# Nanobody side chains at the surface of a ribonuclease P protein

The target was the protein component of ribonuclease P from Rickettsia rickettsii: MSITSLKNQKEFELINKLGKKLHERYFILVIATKLPKIFLESKYNTFLGIKVSRKLNKKAVVRNKIKRRIRHLIRIIVSDSSFKDIKFAMIIIPRKGFEEINFSHLNYELSKLILRNI

The starting binder was a nanobody of 122 residues: QVQLQESGGGLVQPGGSLRLSCAASGFTSNIFMMSWVRQAPGEGREWVSSIYVKSGSTYYDDSVKGRFTIARDNVKNTLYLLMDSLKSDDTAVYYCTTLAADVRLRKAEFVWGQGTQVTVSS

Structure prediction before any mutation:
């Protein structure tokens, strides 16, 4: 079972409207489990949007590193068999200080939030 | 429900070693992740290490990486933390925690042990 990105602004807006918003110290998580047909028909189970504002960091190279780190982390989390056949979508919006969080600590906190809200 | 009991704490000199144990009992089949979390006097709780039960993958806070080892005995349902090269900054109450989840039933449960004191003092 696989993870894919939200494809366009329409999909971001849809998930933002449908999702539950969780405000954390270093990020905002939007998570939706009631998915429209376009997601239910997909072969993918997890739909990930990442919004890294230019306000957080002006350099695109740094913003792209943050995105790759988040994609890798979410892939690790949702690869556990506990997520088999579970479809959900999420948007992660990093806040100031996100890049300073230990990867393993972020893994723990994100795993906890995702499992409680799906 | 899962119940957790830590043991193995104590007083040790800097540079010393300890092995913490956490016995898990009750309904343990849905445990997703087990962790060690510590709390020094007057401080917030600080994550130390985690192990994913099915994959066996382990993760450590940078402050303990290379000195601490997390391991799990699946047969005994016991979590271990092997602590080497202990420093005064490691002084804290160490808690075992589990994250148990049944994703189909949309249930997730955090369980905490009572904690075991580790004191590193010259």
């Amino acid at each position: 079972m696989s993870i894919t990105s939200l494809k366009n602004q329409k999909e971001f807006e849809l998930i933002n409207k449908l999702g539950k918003k969780l405000h954390e110290r270093y990020f905002i998580l939007v998570i939706a489990t009631k998915l429209p047909k376009i997601f239910l028909e997909s072969k993918y189970n997890t739909f990930l949007g990442i919004k890294v504002s230019r306000k957080l960091n002006k350099k695109a190279v740094v913003r792209n590193k943050i995105k790759r780190r988040i994609r890798h982390l979410i892939r690790i989390i949702v690869s556990d068999s506990s997520f088999k056949d579970i479809k959900f979508a999420m948007i992660i919006i990093p806040r100031k200080g996100f890049e300073e969080i230990n990867f393993s600590h972020l893994n723990y906190e994100l795993s906890k939030l995702i499992l409680r809200n799906i | 429900q899962v119940q957790l009991q830590e043991s193995g704490g104590g007083l040790v000199q800097p540079g010393g070693s300890l092995r913490l144990s956490c016995a898990a009992s009750g309904f343990t089949s849905n445990i997703f992740m087990m962790s060690w979390v510590r709390q020094a006097p007057g401080e917030g709780r600080e994550w130390v290490s985690s192990i994913y039960v099915k994959s066996g993958s382990t993760y450590y806070d940078d402050s303990v990486k290379g000195r601490f080892t997390i391991a799990r005995d699946n047969v005994k349902n016991t979590l271990y933390l092997l602590m080497d090269s202990l420093k005064s900054d490691d002084t804290a109450v160490y808690y075992c925690t589990t994250l148990a989840a049944d994703v189909r039933l949309r249930k997730a449960e955090f369980v905490w042990g009572q904690g075991t004191q580790v004191t590193v003092s010259s």

The site centered on the target helix running from Ser104 to Arg116, with Ile118 beyond it and the stretch from Ile76 to Phe88 alongside. The nanobody's framework and its CDR2 loop met the beginning of the helix, CDR1 lay against its middle, and CDR3 covered the far end. Numbering is sequential along each chain and follows no antibody scheme.

Binding was never measured, and all structures and outcomes here were computed. Each design was made from the best one so far, called the working design, and compared with it. Mutated residues always belong to the binder, and the partners they touch belong to the target.

## CDR3 and its neighbors along the helix

The first design combined Y52T/T97A/R106H. Binder Tyr52 had hydrogen-bonded to target Asn107 and Ser111, Thr97 had grazed Tyr108, and Arg106 had rested on Ile118 and bonded to its backbone. The combination was predicted to be deleterious and was dropped. It could not be placed reliably on the target, so contacts could not identify the cause.

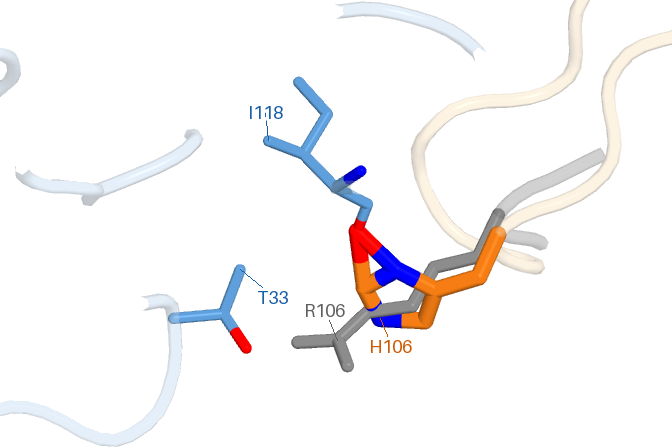
R106H near target Thr33 and Ile118, with the old side chain gray, the new one orange and target residues blue. Each close-up shows one of several predicted models, with close polar atoms joined by dashes; some don't hold up in repeat predictions, and the text doesn't count them.

A100T/A108W/F110Y changed CDR3, where Ala100 had no consistent partner, Ala108 had touched target Arg116, and Phe110 had lain against Tyr108 and Lys112. Computed binding went up, and this became the working design. Thr100 still lacked a partner and Trp108 stayed on Arg116, while Tyr110 gained a hydrogen bond to Tyr108. The added hydroxyl may have helped, although its effect was not isolated.

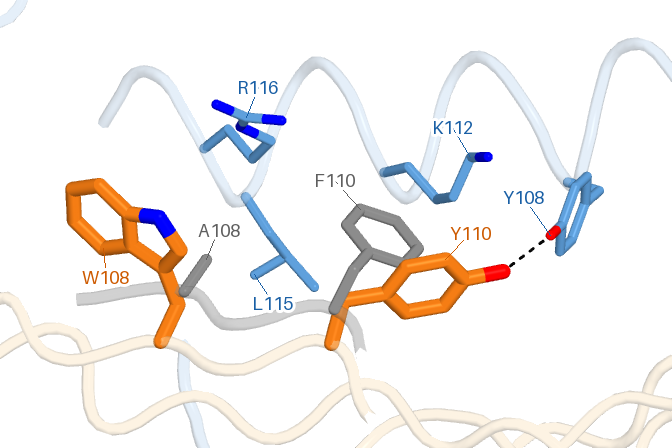
A108W/F110Y beside target Tyr108, Lys112, Leu115 and Arg116.

A101L/W108G replaced an alanine that had only brushed target Leu115 and the tryptophan on Arg116. The calculation favored the pair, and both were kept. Leu101 reached Leu115 and Ile118, and Gly108 formed a main-chain hydrogen bond with the backbone of Leu115. Binder Arg106 also gained a bond to the backbone of Lys87. Leucine probably covered more nonpolar surface, while glycine may have let the loop settle closer.

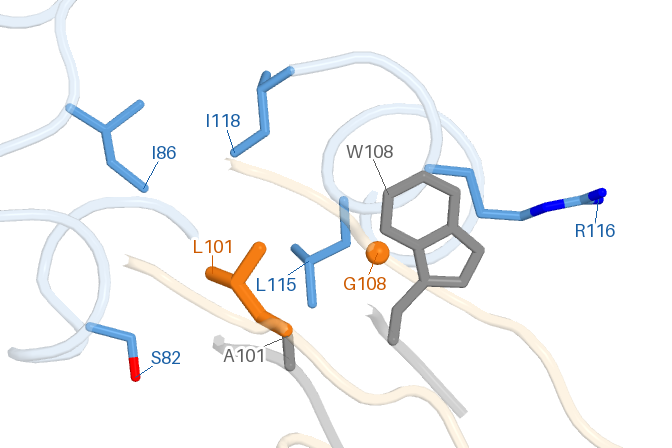
A101L/W108G among target Ser82, Ile86, Leu115, Arg116 and Ile118.

Before S35A/Y59I/Y110F, Ser35 had touched target Tyr108, Tyr59 had rested on Ser104, and Tyr110 had bonded to Tyr108 while contacting Lys112 and Arg116. The result was a poorer predicted binder and was set aside. Ala35 stayed on Tyr108 and Ile59 spread over target Phe103, Ser104 and Asn107, but Phe110 could not make the hydrogen bond. Each mutation removed a hydroxyl, and the broader packing perhaps failed to compensate.

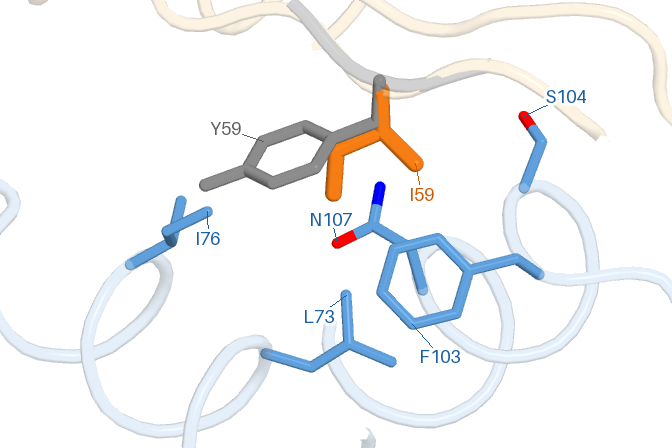
Y59I near target Phe103, Ser104 and Asn107, with the old binder superimposed on the new pose.

## CDR1 and the surface around target Tyr108 and Leu115

The single mutation M33N replaced a methionine lying against target Tyr108 and Ser111. Computed binding fell sharply, so methionine stayed. Asn33 made only glancing contact with Ser111 and none with Tyr108, and new hydrogen bonds from binder Tyr52 and Tyr59 to Asn107 did not rescue it. A long, flexible, nonpolar side chain probably covered the aromatic ring in a way that a short amide could not.

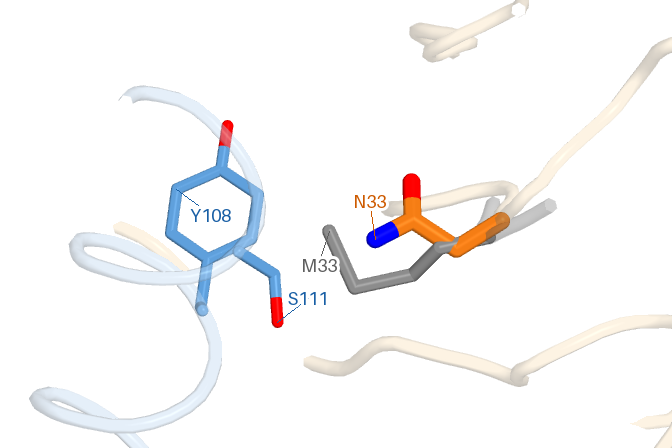
M33N opposite target Tyr108 and Ser111.

In F32L/R106G/G108P, the outgoing Phe32 had contacted target Asp80, Phe83 and Leu115. Arg106 had bonded to the backbones of Lys87 and Ile118, and Gly108 to that of Leu115. The calculation strongly disfavored this design, and no dependable pose emerged. Glycine has no side chain and proline no backbone NH, so lost hydrogen bonds were a plausible but unconfirmed cause.

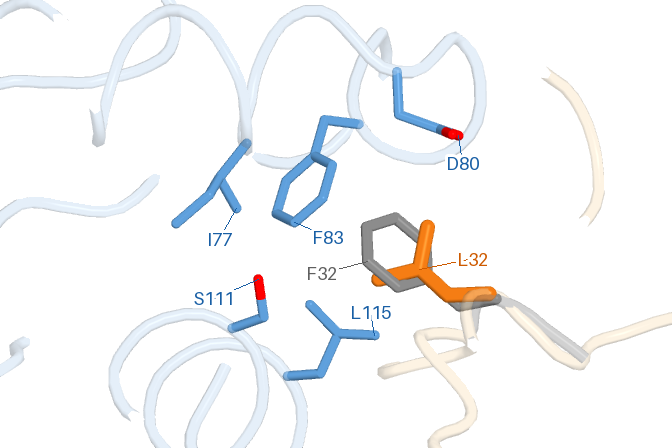
F32L near target Asp80, Phe83 and Leu115, with the variant superimposed on the earlier design's pose.

L101V shortened the side chain that had spanned target Leu115 and Ile118. This mutation was expected to hurt, and leucine was retained. Val101 touched Ser82 and Leu115 but no longer Ile118, and binder Lys54 lost a hydrogen bond to Ser81. Since both side chains are nonpolar, the difference likely lay in reach and shape.

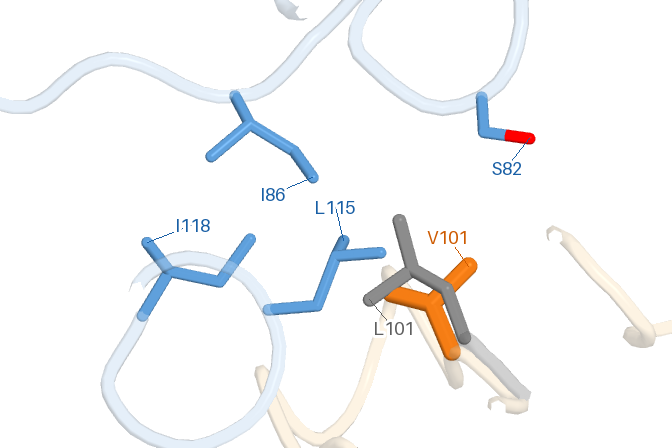
L101V with target Ser82, Ile86, Leu115 and Ile118.

F32V removed the ring that had sat against target Asp80, Phe83 and Leu115. It gave a better predicted binder, which became the working design. Val32 kept Leu115 and picked up Ser81, while binder Leu101 gained Phe83 and Gly108 lost its backbone bond. The smaller residue may have let the neighboring loops fit together better on the target, outweighing the lost bond.

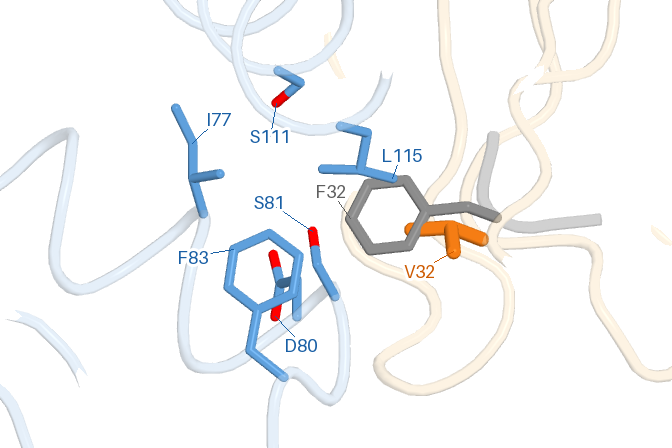
F32V beside target Asp80, Ser81, Phe83 and Leu115.

## The loops between target Asp80 and Ile118

S55K/R106D altered Ser55, which had hydrogen-bonded to target Asp80, and Arg106, which had held the backbones of Lys87 and Ile118. Computed binding went down, and neither mutation was kept. Lys55 bonded to Ser79, but Asp106 merely skimmed Ile118, and binder Lys54 ended up near the like-charged target Lys84. Aspartate lacks arginine's length and hydrogen-bond donors, which may explain part of the loss.

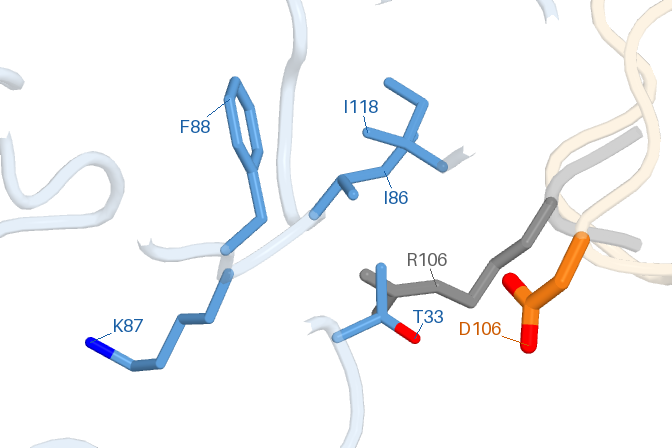
R106D near target Ile86, Lys87, Phe88 and Ile118.

R106F/Y110W exchanged that same backbone-binding arginine and the tyrosine that had engaged target Tyr108 and Lys112. The pair was predicted to be strongly deleterious. Phe106 leaned on Ile86 and Trp110 on Lys112 and Arg116, but the hydrogen bonds from both positions disappeared. Aromatic bulk seemed a poor substitute, although the cost could not be divided between the two.

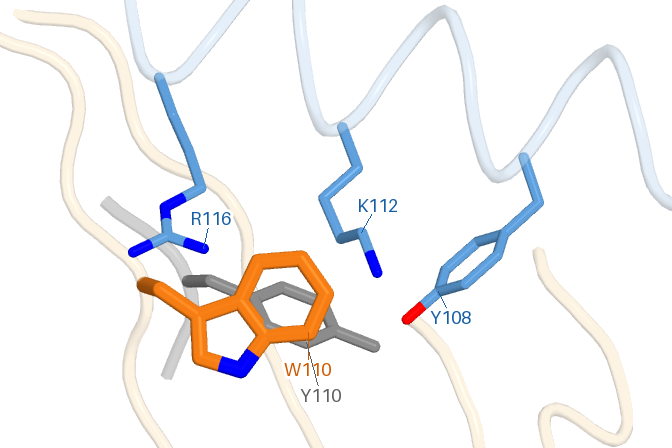
Y110W with target Tyr108, Lys112 and Arg116.

L99V/R106G trimmed Leu99, which had touched target Ser111, Lys112 and Leu115, and removed the arginine's link to Lys87 and Ile118. The calculation disfavored it. Val99 lost Ser111, and Gly106 hardly met Ile118. Shorter reach at either position could have been responsible.

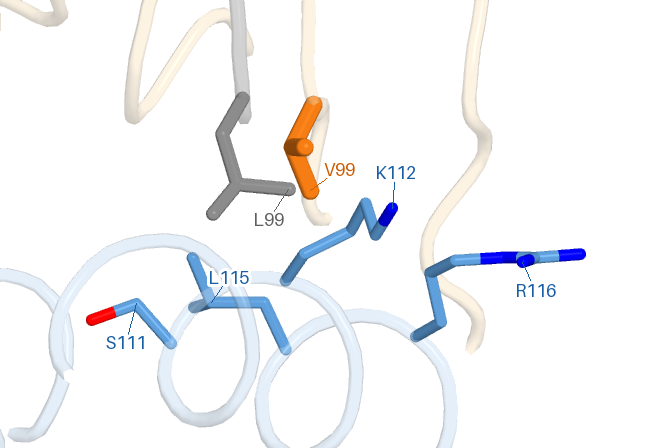
L99V facing target Ser111, Lys112, Leu115 and Arg116.

L99Y/R106A/G108N changed the same leucine and arginine along with Gly108, by then only lightly touching target Leu115 and Arg116. This too was a poorer predicted binder. Tyr99 traded Ser111 for Arg116, which Asn108 also contacted, and Ala106 made neither backbone bond. Those missing bonds again offered a possible explanation, though the arginine was not changed alone.

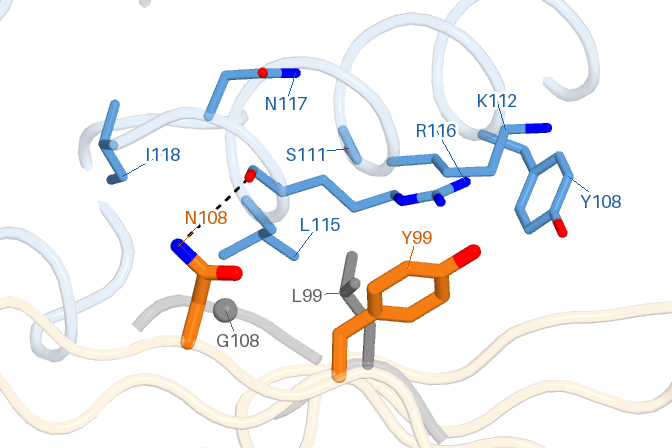
L99Y/G108N along target Ser111, Lys112, Leu115 and Arg116.

M33P/S57G/V103A involved all three loops. Met33 had covered target Tyr108 and Ser111, Ser57 had grazed Asp80, and Val103 had rested on Ile86. The mutations were expected to hurt greatly, and the working design stood. The pose was too uncertain to interpret, but the earlier M33N result made the loss of methionine a reasonable suspect.

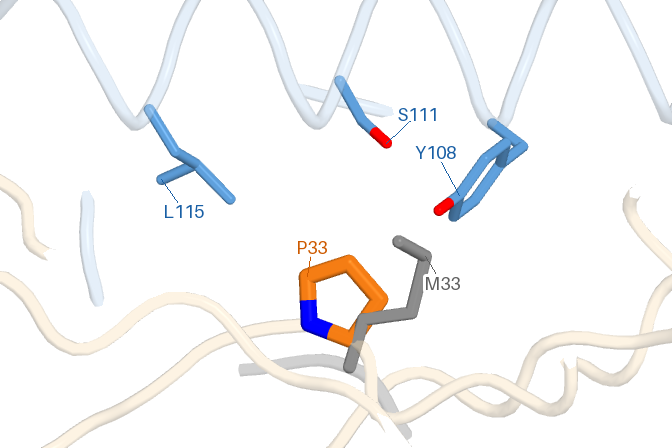
M33P near target Tyr108, Ser111 and Leu115.

## Around target Asp80, Lys112 and Arg116

Y52R/K54R/Y110E acted on both sides of the site. Tyr52 had touched target Asp80 and bonded to Asn107 and Ser111, Lys54 had scarcely reached Asp80 and Ser82, and Tyr110 had bonded to Tyr108 and contacted Lys112. The set was predicted to be beneficial and was carried forward.

Arg52 preserved both hydrogen bonds and reached Ile77. Arg54 formed a salt bridge with Asp80 and a hydrogen bond to Ser81, while Glu110 kept the Tyr108 bond and made salt bridges with Lys112 and Arg116. The gain probably came from matching local charges without giving up existing hydrogen bonds, but no single mutation could be credited.

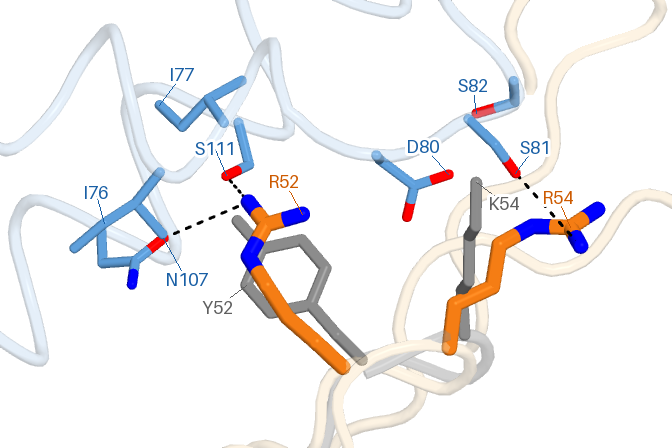
Y52R/K54R among target Ile77, Asp80, Ser81, Asn107 and Ser111.

L99F/T100M/E110I replaced the leucine on target Ser111 and Lys112, a threonine just brushing Leu115, and the salt-bridging glutamate. The change was predicted to be roughly neutral and was not adopted. Phe99 added Tyr108 and Leu115, Met100 remained marginal, and Ile110 lay against Lys112, Leu115 and Arg116. Wider nonpolar contact may have balanced the salt bridges lost at binder positions 110 and 54.

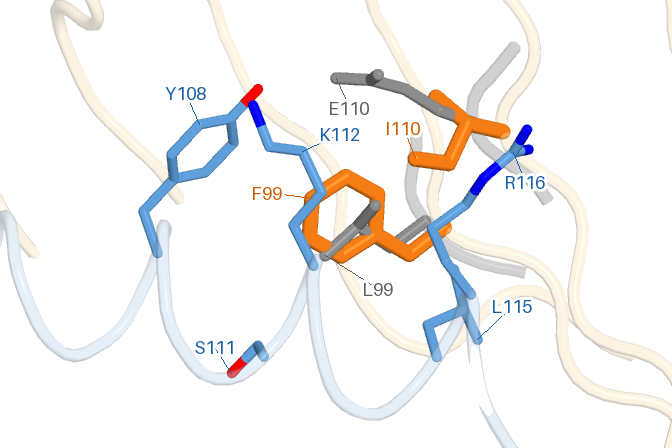
L99F/E110I against target Tyr108, Ser111, Lys112, Leu115 and Arg116.

Before L101R/G108A, Leu101 had nestled among target Ser82, Ile86 and Ile118, and Gly108 had lain just within reach of Leu115 and Arg116. Computed binding dropped steeply. Arg101 bonded to the backbones of Leu115 and Ile118 but left Ser82 and Ile86, Ala108 touched Arg116, and binder Arg54 lost its salt bridge. Placing a charge on a largely nonpolar patch may have cost more than the new bonds returned.

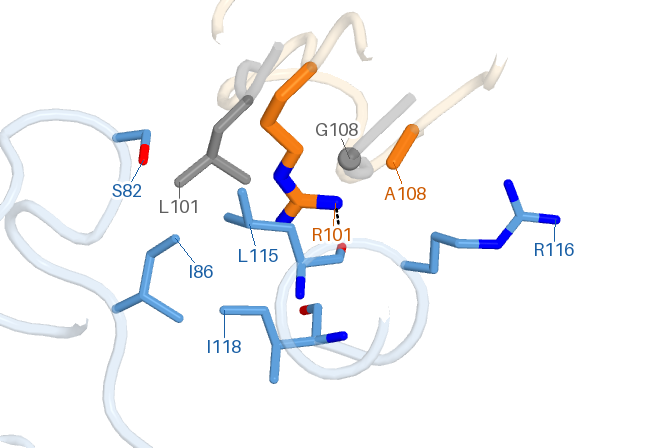
L101R/G108A with target Ser82, Ile86, Leu115, Arg116 and Ile118.

R52I/Y59M/L99I changed Arg52, which had bonded to target Asn107 and Ser111, Tyr59, which had touched Ser104 and bonded to Asn107, and Leu99 on Ser111 and Lys112. It produced a much poorer predicted binder. Ile52 sat against Asp80, Met59 against Asn107 and Tyr108, and Ile99 against Lys112, Leu115 and Arg116. Removing hydrogen-bonding groups from this polar area likely contributed, as may the loss of binder Arg54's salt bridge.

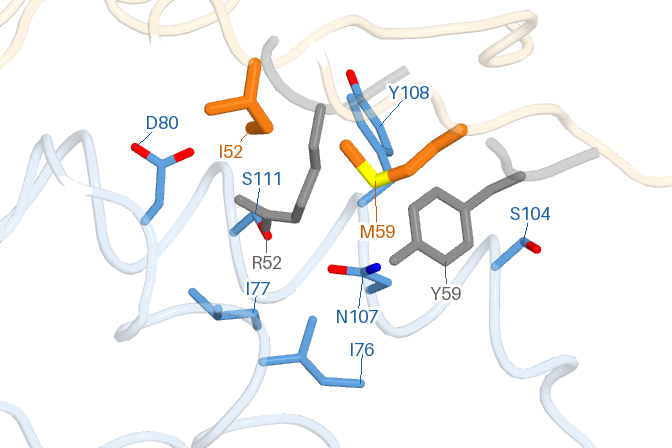
R52I/Y59M near target Asp80, Ser104, Asn107, Tyr108 and Ser111.

S35L/V103W/G108R enlarged Ser35 on target Tyr108, Val103 on Ser82 and Ile86, and Gly108 at the edge of Leu115 and Arg116. The calculation heavily disfavored the design, and it was discarded. Crowding was conceivable, but without a trustworthy pose the contacts gave no explanation.

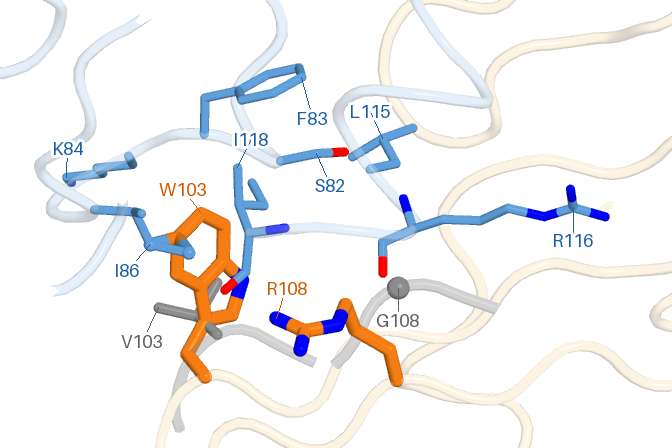
V103W/G108R near target Ser82, Ile86, Leu115 and Arg116.

## The interface as a whole

The best design carried F32V/Y52R/K54R/A100T/A101L/A108G/F110E. It was a far better predicted binder than the start, with a confidently modelled interface.

Its sequence was: QVQLQESGGGLVQPGGSLRLSCAASGFTSNIVMMSWVRQAPGEGREWVSSIRVRSGSTYYDDSVKGRFTIARDNVKNTLYLLMDSLKSDDTAVYYCTTLTLDVRLRKGEEVWGQGTQVTVSS

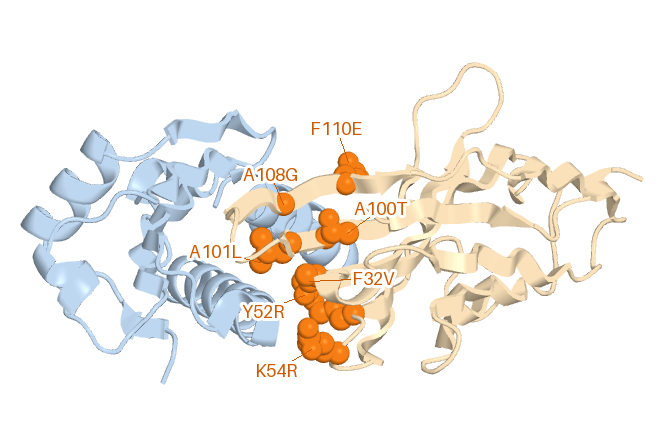
The final complex, with the target pale blue, the binder pale orange and side chains that differ from the start as orange spheres.

The predictions favored nonpolar side chains of suitable size over target Tyr108, Leu115 and Ile118. Single mutations gave the clearest evidence: methionine over asparagine at binder position 33, leucine over valine at 101, and valine over phenylalanine at 32. Binder Ser35, Trp47, Leu99 and Val103 completed the packing.

Around that center, they favored hydrogen bonds and complementary charges, though this evidence came from combined mutations. Binder Arg52 and Tyr59 engaged target Asn107, Arg54 paired with Asp80, and Arg106 reached the backbones of Lys87 and Ile118. Binder Glu110 suited Lys112 and Arg116, although a nonpolar alternative including Phe99 and Ile110 fared about as well.

The predictions disfavored designs that replaced binder Met33 or Arg106, shortened Leu101 or gave it a charge, stripped the hydrogen-bonding groups from positions 52 and 59, put proline at 33 or 108, or enlarged 35, 103 and 108 together.